Client: The target is an archaeal SpoVT-AbrB domain-containing protein, or possibly one domain of it: MQNQQKTVEPLAKFHASVNIKGQLVVPVKDREVFGLKRGDILEIIVRSFDVINGKIHIKKRAYILVRLSSKGLITIPEEVRRELGISPGDTVEVLLVGFHKFDELVTEKGKQIAKLIQANTHMRLITSEEEKTIIEKSRTYYV

The starting design is a 64-residue minibinder: GDEERKRLKELKERGSKIAEYVFNNGTEEERKAFLDAMRDALGIKESVKEKKLQRFVEVLLALI

In silico complex, binder last:
Amino acid sequence: MQNQQKTVEPLAKFHASVNIKGQLVVPVKDREVFGLKRGDILEIIVRSFDVINGKIHIKKRAYILVRLSSKGLITIPEEVRRELGISPGDTVEVLLVGFHKFDELVTEKGKQIAKLIQANTHMRLITSEEEKTIIEKSRTYYV
Amino acid sequence: GDEERKRLKELKERGSKIAEYVFNNGTEEERKAFLDAMRDALGIKESVKEKKLQRFVEVLLALI
Repeated sequence: MQNQQKTVEPLAKFHASVNIKGQLVVPVKDREVFGLKRGDILEIIVRSFDVINGKIHIKKRAYILVRLSSKGLITIPEEVRRELGISPGDTVEVLLVGFHKFDELVTEKGKQIAKLIQANTHMRLITSEEEKTIIEKSRTYYV
Repeated sequence: GDEERKRLKELKERGSKIAEYVFNNGTEEERKAFLDAMRDALGIKESVKEKKLQRFVEVLLALI
């Protein structure tokens, strides 16, 4: 019997490998769908996980704010990688839950604030219930 | 540097206290006044509608 539950879906969900510099690629299709460009500010949830006996076990979740580079990369800060137990070469699951188009958002004065965001680690470790709330608020705003 | 980090900390501390009040218990007039002040402080374009401004402010203050 299929029990239909309301699902809480992020704007995009993908798996990506983290390189030695802590960077991962946001898939081209996801960037195209939302018109994401260099400098745009992304809200993401990063999930670390293990596969145990053929089942996915989510270990930790971090809600972070990052900026998209010209190569379609985002950088997971070292502190976040340490908290989530992410090593180079590991695959993480990434949930896109918000974005802020730099060109449409800020004046020249506001560019200084964007640089400060880039220069600082911004993260919260979250529970599965907090994740659900973040995704629900995201959908209310974007969908 | 250290000066930029200090400015971010001050923005978060002052803004977060006001934001908590106005978004949870404030009048619509108080909320608009706060968001207008944040628009100016953060350098957000006037073309950005209030709903989008509020979303950005809430996310920024929660994470910086």

Where does it sit?

Consultant: All structures and binding effects here are computed, and none is measured. The binder's third helix lies across target strand residues I41, E43, Y63, L65 and H100. The loop before that helix runs along target L105 to T107, and the first helix reaches target L116. Each mutant is built on the template, the best design so far, and compared with it.

Client: What happens with R5→Y, A37→P and A62→L?

Consultant: Predicted affinity falls. The binder adopts a different pose, with its L62 against target E130, T133 and I134. Position 5 loses a faint contact with target N120, and position 37 has no steady contact before or after. Proline may disturb the second helix, but the edits cannot be separated here.

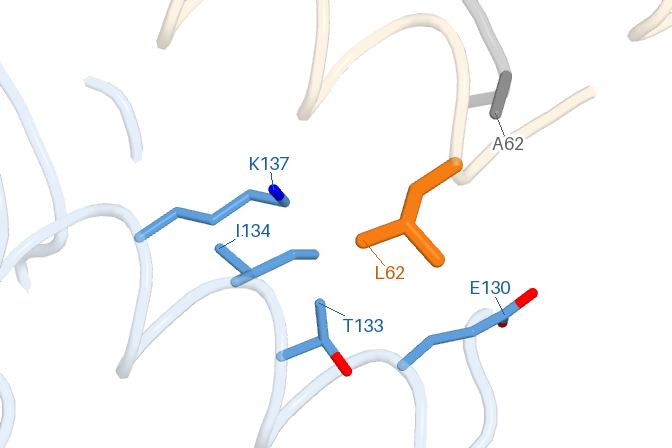
A62→L near target E130, T133, I134 and K137, with the old binder laid onto the new pose; old side chains are gray, new ones orange and target residues blue. Each close-up shows one of several predicted models, with close polar atoms joined by dashes; the discussion ignores those that don't recur across predictions.

Client: And R14→K alone?

Consultant: It is predicted to be neutral. Neither side chain makes steady contact from this first-helix position, and both are positively charged. The starting design remains the template.

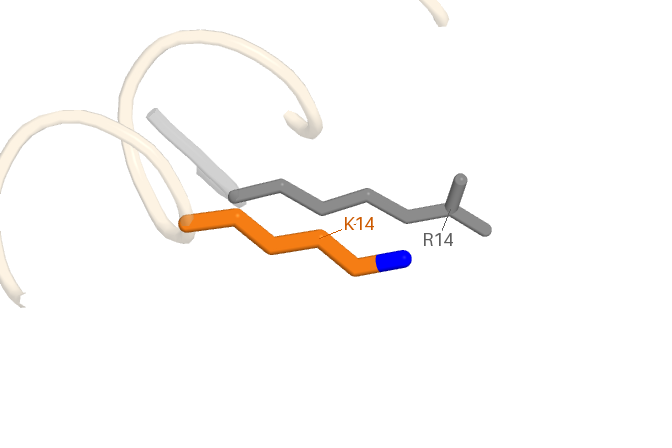
R14→K, with no target residue close enough to draw.

Client: How about R5→Y, G15→A and A62→L?

Consultant: This mutant ranks better and becomes the template. Binder Y5 now rests on target N120, L62 meets target Y63 and R124, and binder V59 gains target L65. Binder A15 has no steady contact, though alanine generally suits a helix better than glycine. Two of these edits also appear in the first mutant, so their company seems to matter, and no single edit earns the credit.

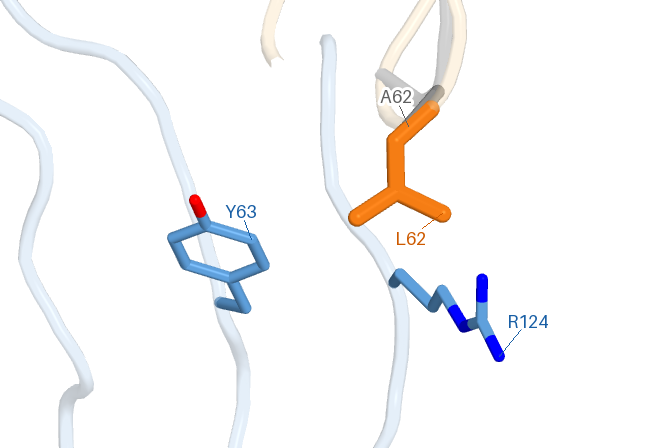
A62→L beside target Y63 and R124.

Client: What do R14→K, V22→A and A37→P do?

Consultant: Predicted affinity falls sharply, and no reliable pose emerges. None of these positions has a steady target contact in the template. A smaller side chain in the first helix or a proline in the second could unsettle the binder's own fold.

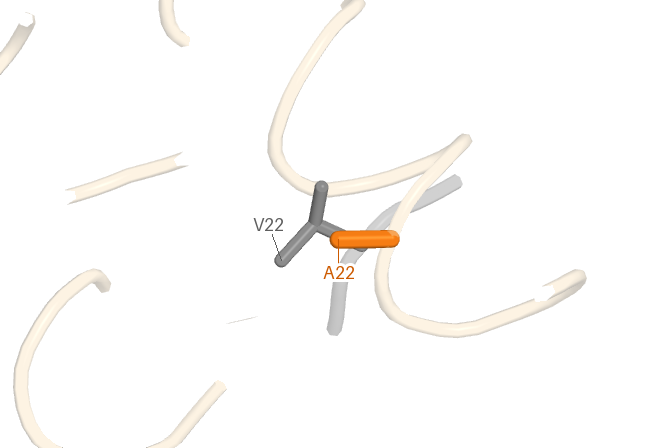
V22→A laid onto the template's pose, with no target residue close enough to draw.

Client: What about Y5→R, K45→R and F56→P?

Consultant: The mutant ranks far worse, with its placement uncertain. In the template, binder Y5 touches target N120, K45 hydrogen-bonds to the backbone of target D103 and L105, and F56 lies against target I41, H100 and L105. Proline removes that ring and interrupts the third helix, a plausible but unisolated cause.

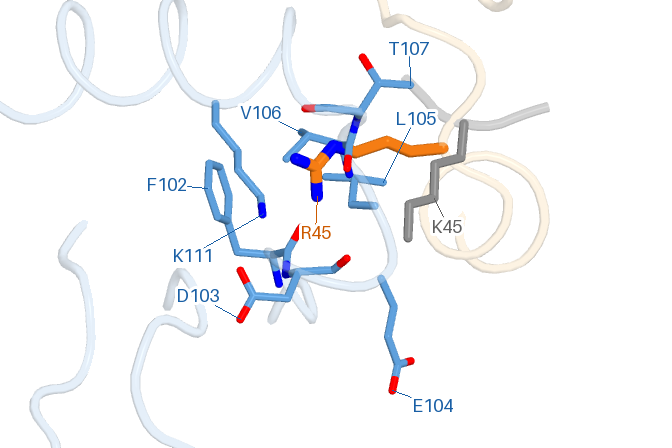
K45→R laid onto the template's pose, near target F102 to T107 and K111.

Client: And I18→G?

Consultant: Predicted affinity increases greatly, making this the new template. Neither residue contacts the target steadily, so the effect appears indirect. Binder Y5 shifts its packing from target N120 to L116, L8 gains target I113, and R55 gains a hydrogen bond to target Y63. Meanwhile, binder I44 loosens from target L105, and K45 loses its bond to target D103. Removing bulk may let the first helix settle differently.

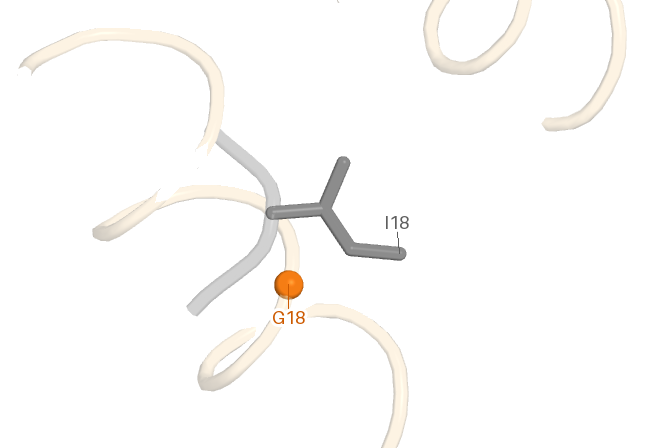
I18→G, with no target residue close enough to draw.

Client: How do Y5→M, V48→Q and K52→L fare?

Consultant: Together they are predicted to be strongly deleterious, and the pose is unreliable. In the template, binder Y5 touches target L116 and hydrogen-bonds to N120, while V48 and K52 both cover target L105. Methionine lacks tyrosine's hydroxyl, and glutamine brings a polar group to a greasy spot, but the blame cannot be divided.

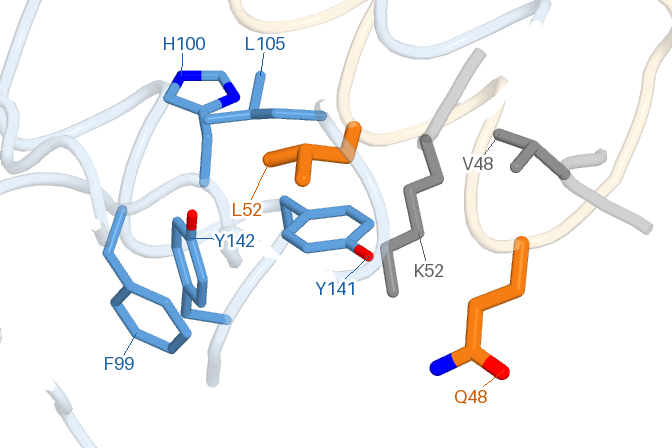
K52→L and V48→Q near target F99, H100, L105, Y141 and Y142.

Client: What does L8→A do?

Consultant: Predicted affinity decreases steeply. Leucine reaches target I113, whereas alanine touches L116 instead. Binder R55 also loses its bond to target Y63, L60 loses target F102, and I64 loses its backbone bond to target N120. Leucine's fit here may help seat the whole binder.

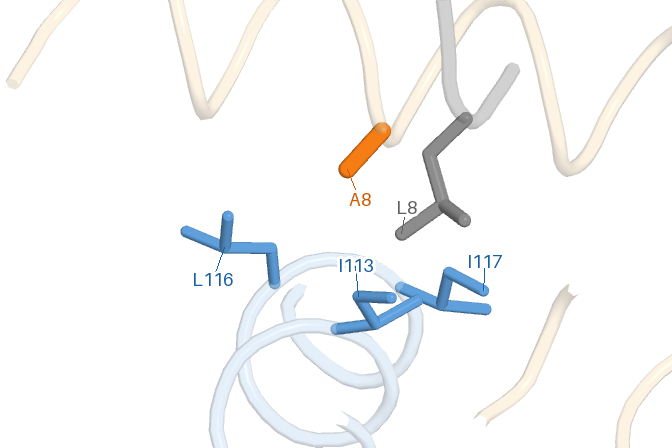
L8→A beside target I113, L116 and I117.

Client: And L8→D, K52→G and L63→Y?

Consultant: That mutant ranks much worse. The pose shifts, binder D8 has no steady partner, and G52 only grazes target Y141 instead of covering L105. Binder L63 normally nestles among target I41, L65, N120 and T121, but its tyrosine replacement meets just the target's Y63. A charge facing hydrophobic residues, a flexible glycine and an oversized ring could each contribute.

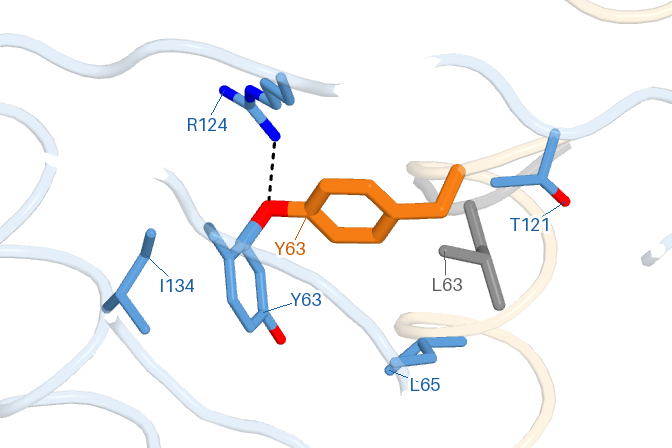
L63→Y near target Y63, L65, T121, R124 and I134, with the old binder laid onto the new pose.

Client: What about L62→A?

Consultant: Predicted affinity is essentially unchanged. Alanine keeps the contact with target H122 and gives up L65, so a large side chain seems unnecessary here. The template retains L62.

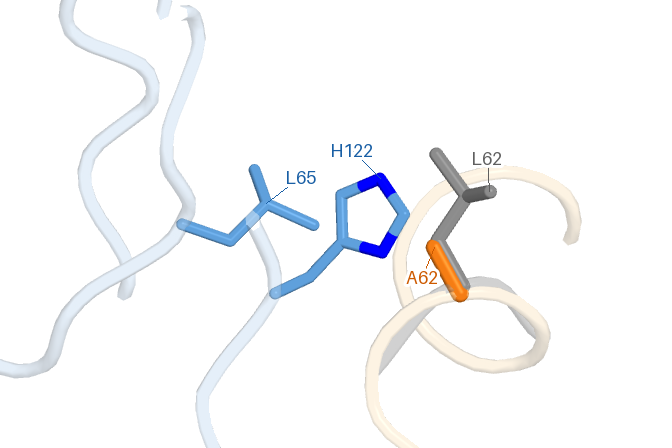
L62→A beside target L65 and H122.

Client: And I44→Q, in the loop?

Consultant: It is predicted to be highly deleterious. Isoleucine only brushes target L105, V106 and T107, yet with glutamine the binder takes a different pose and this position has no steady contact. Such light contacts explain little; the hydrophobic side chain may instead hold the loop in shape.

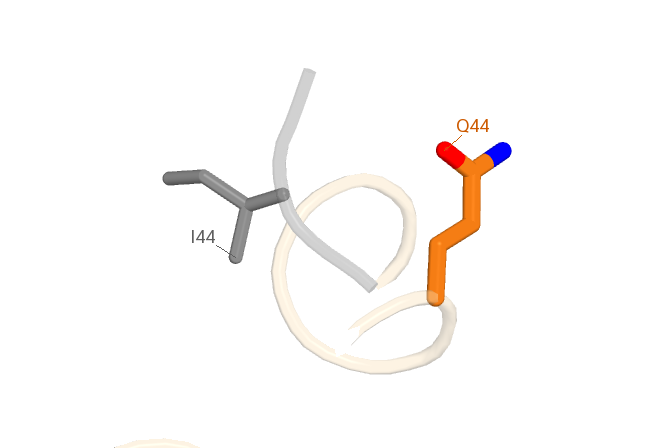
I44→Q with the old binder laid onto the new pose and no target residue close enough to draw.

Client: What happens with R55→P?

Consultant: Predicted affinity falls a long way, leaving no trustworthy pose. Binder R55 forms a salt bridge with target E43, hydrogen-bonds to Y63 and leans on H100 and Y141. Proline offers neither the charge nor the reach, and it may also kink the third helix.

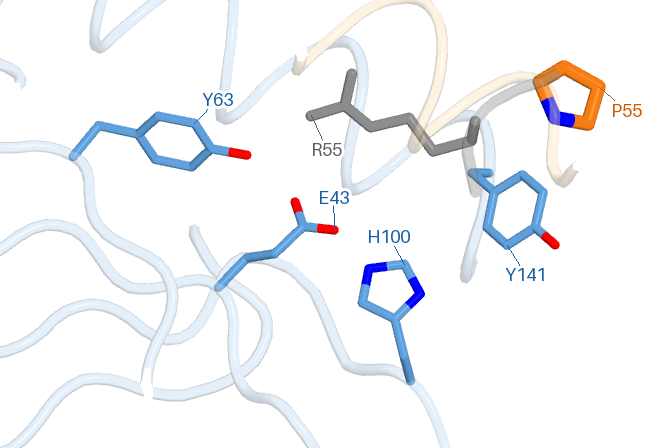
R55→P near target E43, Y63, H100 and Y141.

Client: How does K52→V do?

Consultant: It ranks far worse. Lysine lies against target L105, while valine scarcely reaches L105 or Y141. Binder L63 gains target Y63, but Y5, L8 and K45 lose target L116, I113 and E104, respectively. Lysine's long, unbranched stem probably suits both this contact and the helix better.

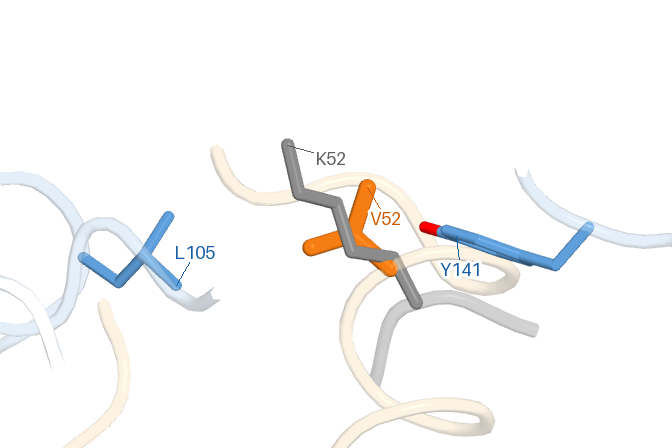
K52→V near target L105 and Y141.

Client: And L8→M?

Consultant: Predicted affinity decreases, though less than with alanine. Methionine still touches target I113, so the contacts do not explain the loss. Leucine's branched, less flexible shape may simply fit better.

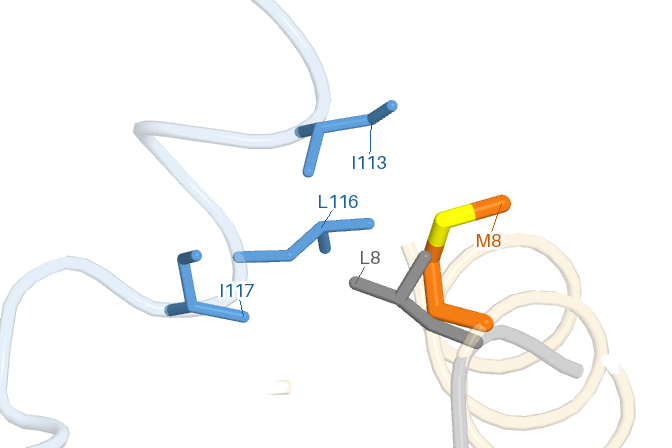
L8→M beside target I113, L116 and I117.

Client: What about E4→L, A41→F and F56→L?

Consultant: The combination is predicted to be strongly deleterious. Binder L4 makes firmer contact with target L116, and F41 forms a backbone hydrogen bond to target K109, which alanine only skims. However, binder L56 keeps target H100, F102 and L105 while losing V106, and I64 loses its bond to target N120. The smaller residue at 56 may underfill its site, although it is not tested alone.

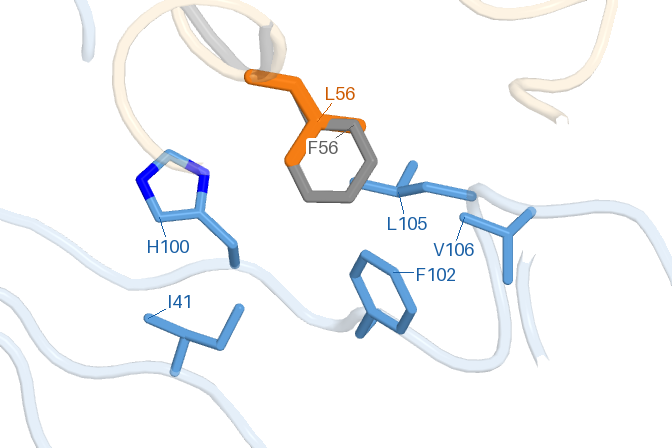
F56→L among target I41, H100, F102, L105 and V106.

Client: And E4→M, F56→Y and L62→F?

Consultant: Predicted affinity falls substantially. Binder M4 gains a firmer hold on target L116, and F62 trades target L65 and H122 for Y63 and R124. Binder Y56 keeps target H100 and L105 but loses F102 and V106, perhaps because its hydroxyl suits that hydrophobic site poorly. Amid other rearrangements, binder L8 loses target I113 and R55 loses its bond to target Y63.

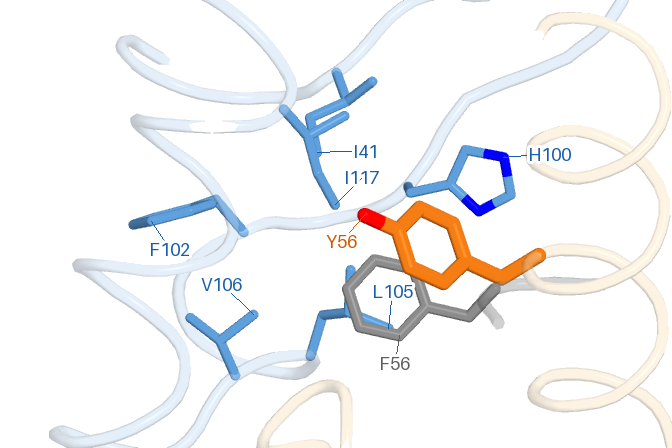
F56→Y among target I41, H100, F102, L105, V106 and I117.

Client: How about K45→R, K52→R and L62→P?

Consultant: This mutant ranks far below the template. Binder R45 adds hydrogen bonds to the backbone of target D103 and V106, but R52 leaves target L105 for Y142, and P62 has no steady contact. Binder F56 also slips from target H100 and F102 toward I117. Since alanine is tolerated at 62, any harm from proline probably comes through the helix backbone.

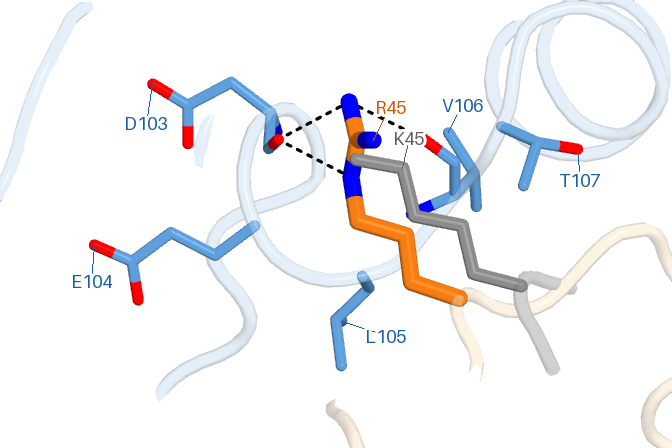
K45→R alongside target D103 to T107.

Client: What does K45→Y do?

Consultant: Predicted affinity decreases markedly. Tyrosine keeps the backbone bond to target L105 and the contacts with E104 to V106, and even adds T107, although binder L60 loses target F102. These contacts hardly account for the drop. Losing a positive charge near acidic target D103 and E104 may matter.

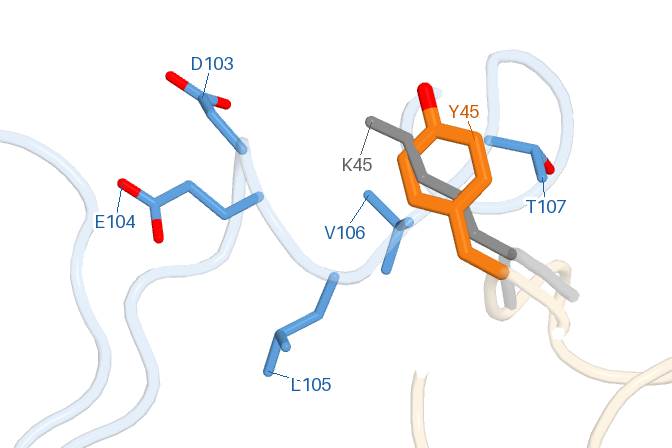
K45→Y alongside target D103 to T107.

Client: And K51→M, L62→G and L63→I?

Consultant: They are predicted to be very deleterious, with no dependable pose. In the template, binder K51 touches target Y141, L62 meets target L65 and H122, and L63 sits among target I41, L65, N120 and T121. Glycine could fray the helix end, and isoleucine branches closer to the backbone than leucine, but neither edit is isolated.

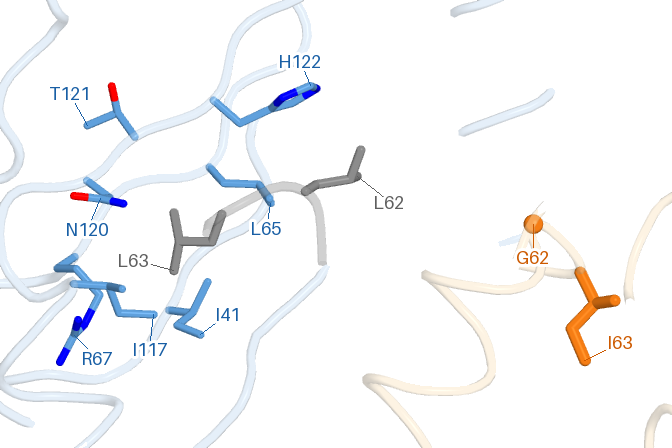
L63→I and L62→G laid onto the template's pose, near target I41, L65, R67, I117, N120, T121 and H122.

Client: Which design is best overall?

Consultant: The one carrying R5→Y, G15→A, I18→G and A62→L. It ranks far better than the start, and its interface is predicted with confidence: GDEEYKRLKELKERASKGAEYVFNNGTEEERKAFLDAMRDALGIKESVKEKKLQRFVEVLLLLI

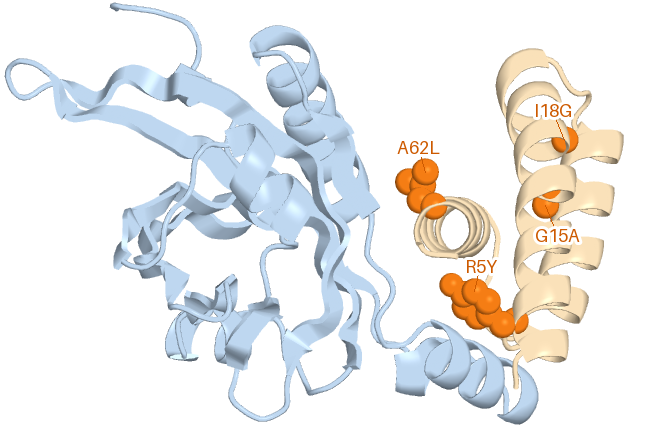
The final complex, with the target pale blue, the binder pale orange and side chains that differ from the start as orange spheres.

Client: So what does this target want from a binder?

Consultant: The predictions favor a helix that lays hydrophobic side chains across the site: binder F56 against target H100, F102, L105 and V106, V59 and L63 against I41 and L65, and L60 against F102. Beside them, binder R55 pairs with target E43 and Y63, and K52 covers L105. Support for F56 and L63 comes from contacts and combined edits, while V59 and L60 are never varied.

In the loop, they favor hydrophobic I44, lysine at 45, and backbone bonds to target L105 and T107. On the first helix, they favor leucine at 8 against target I113 and glycine over isoleucine at 18, with Y5 reaching target L116 and N120. Position 62 accepts alanine or leucine.

They disfavor shrinking L8, a polar residue at 44, tyrosine at 45 and valine at 52. Every mutant with a new helical proline also ranks worse, and added contacts alone do not ensure higher predicted affinity.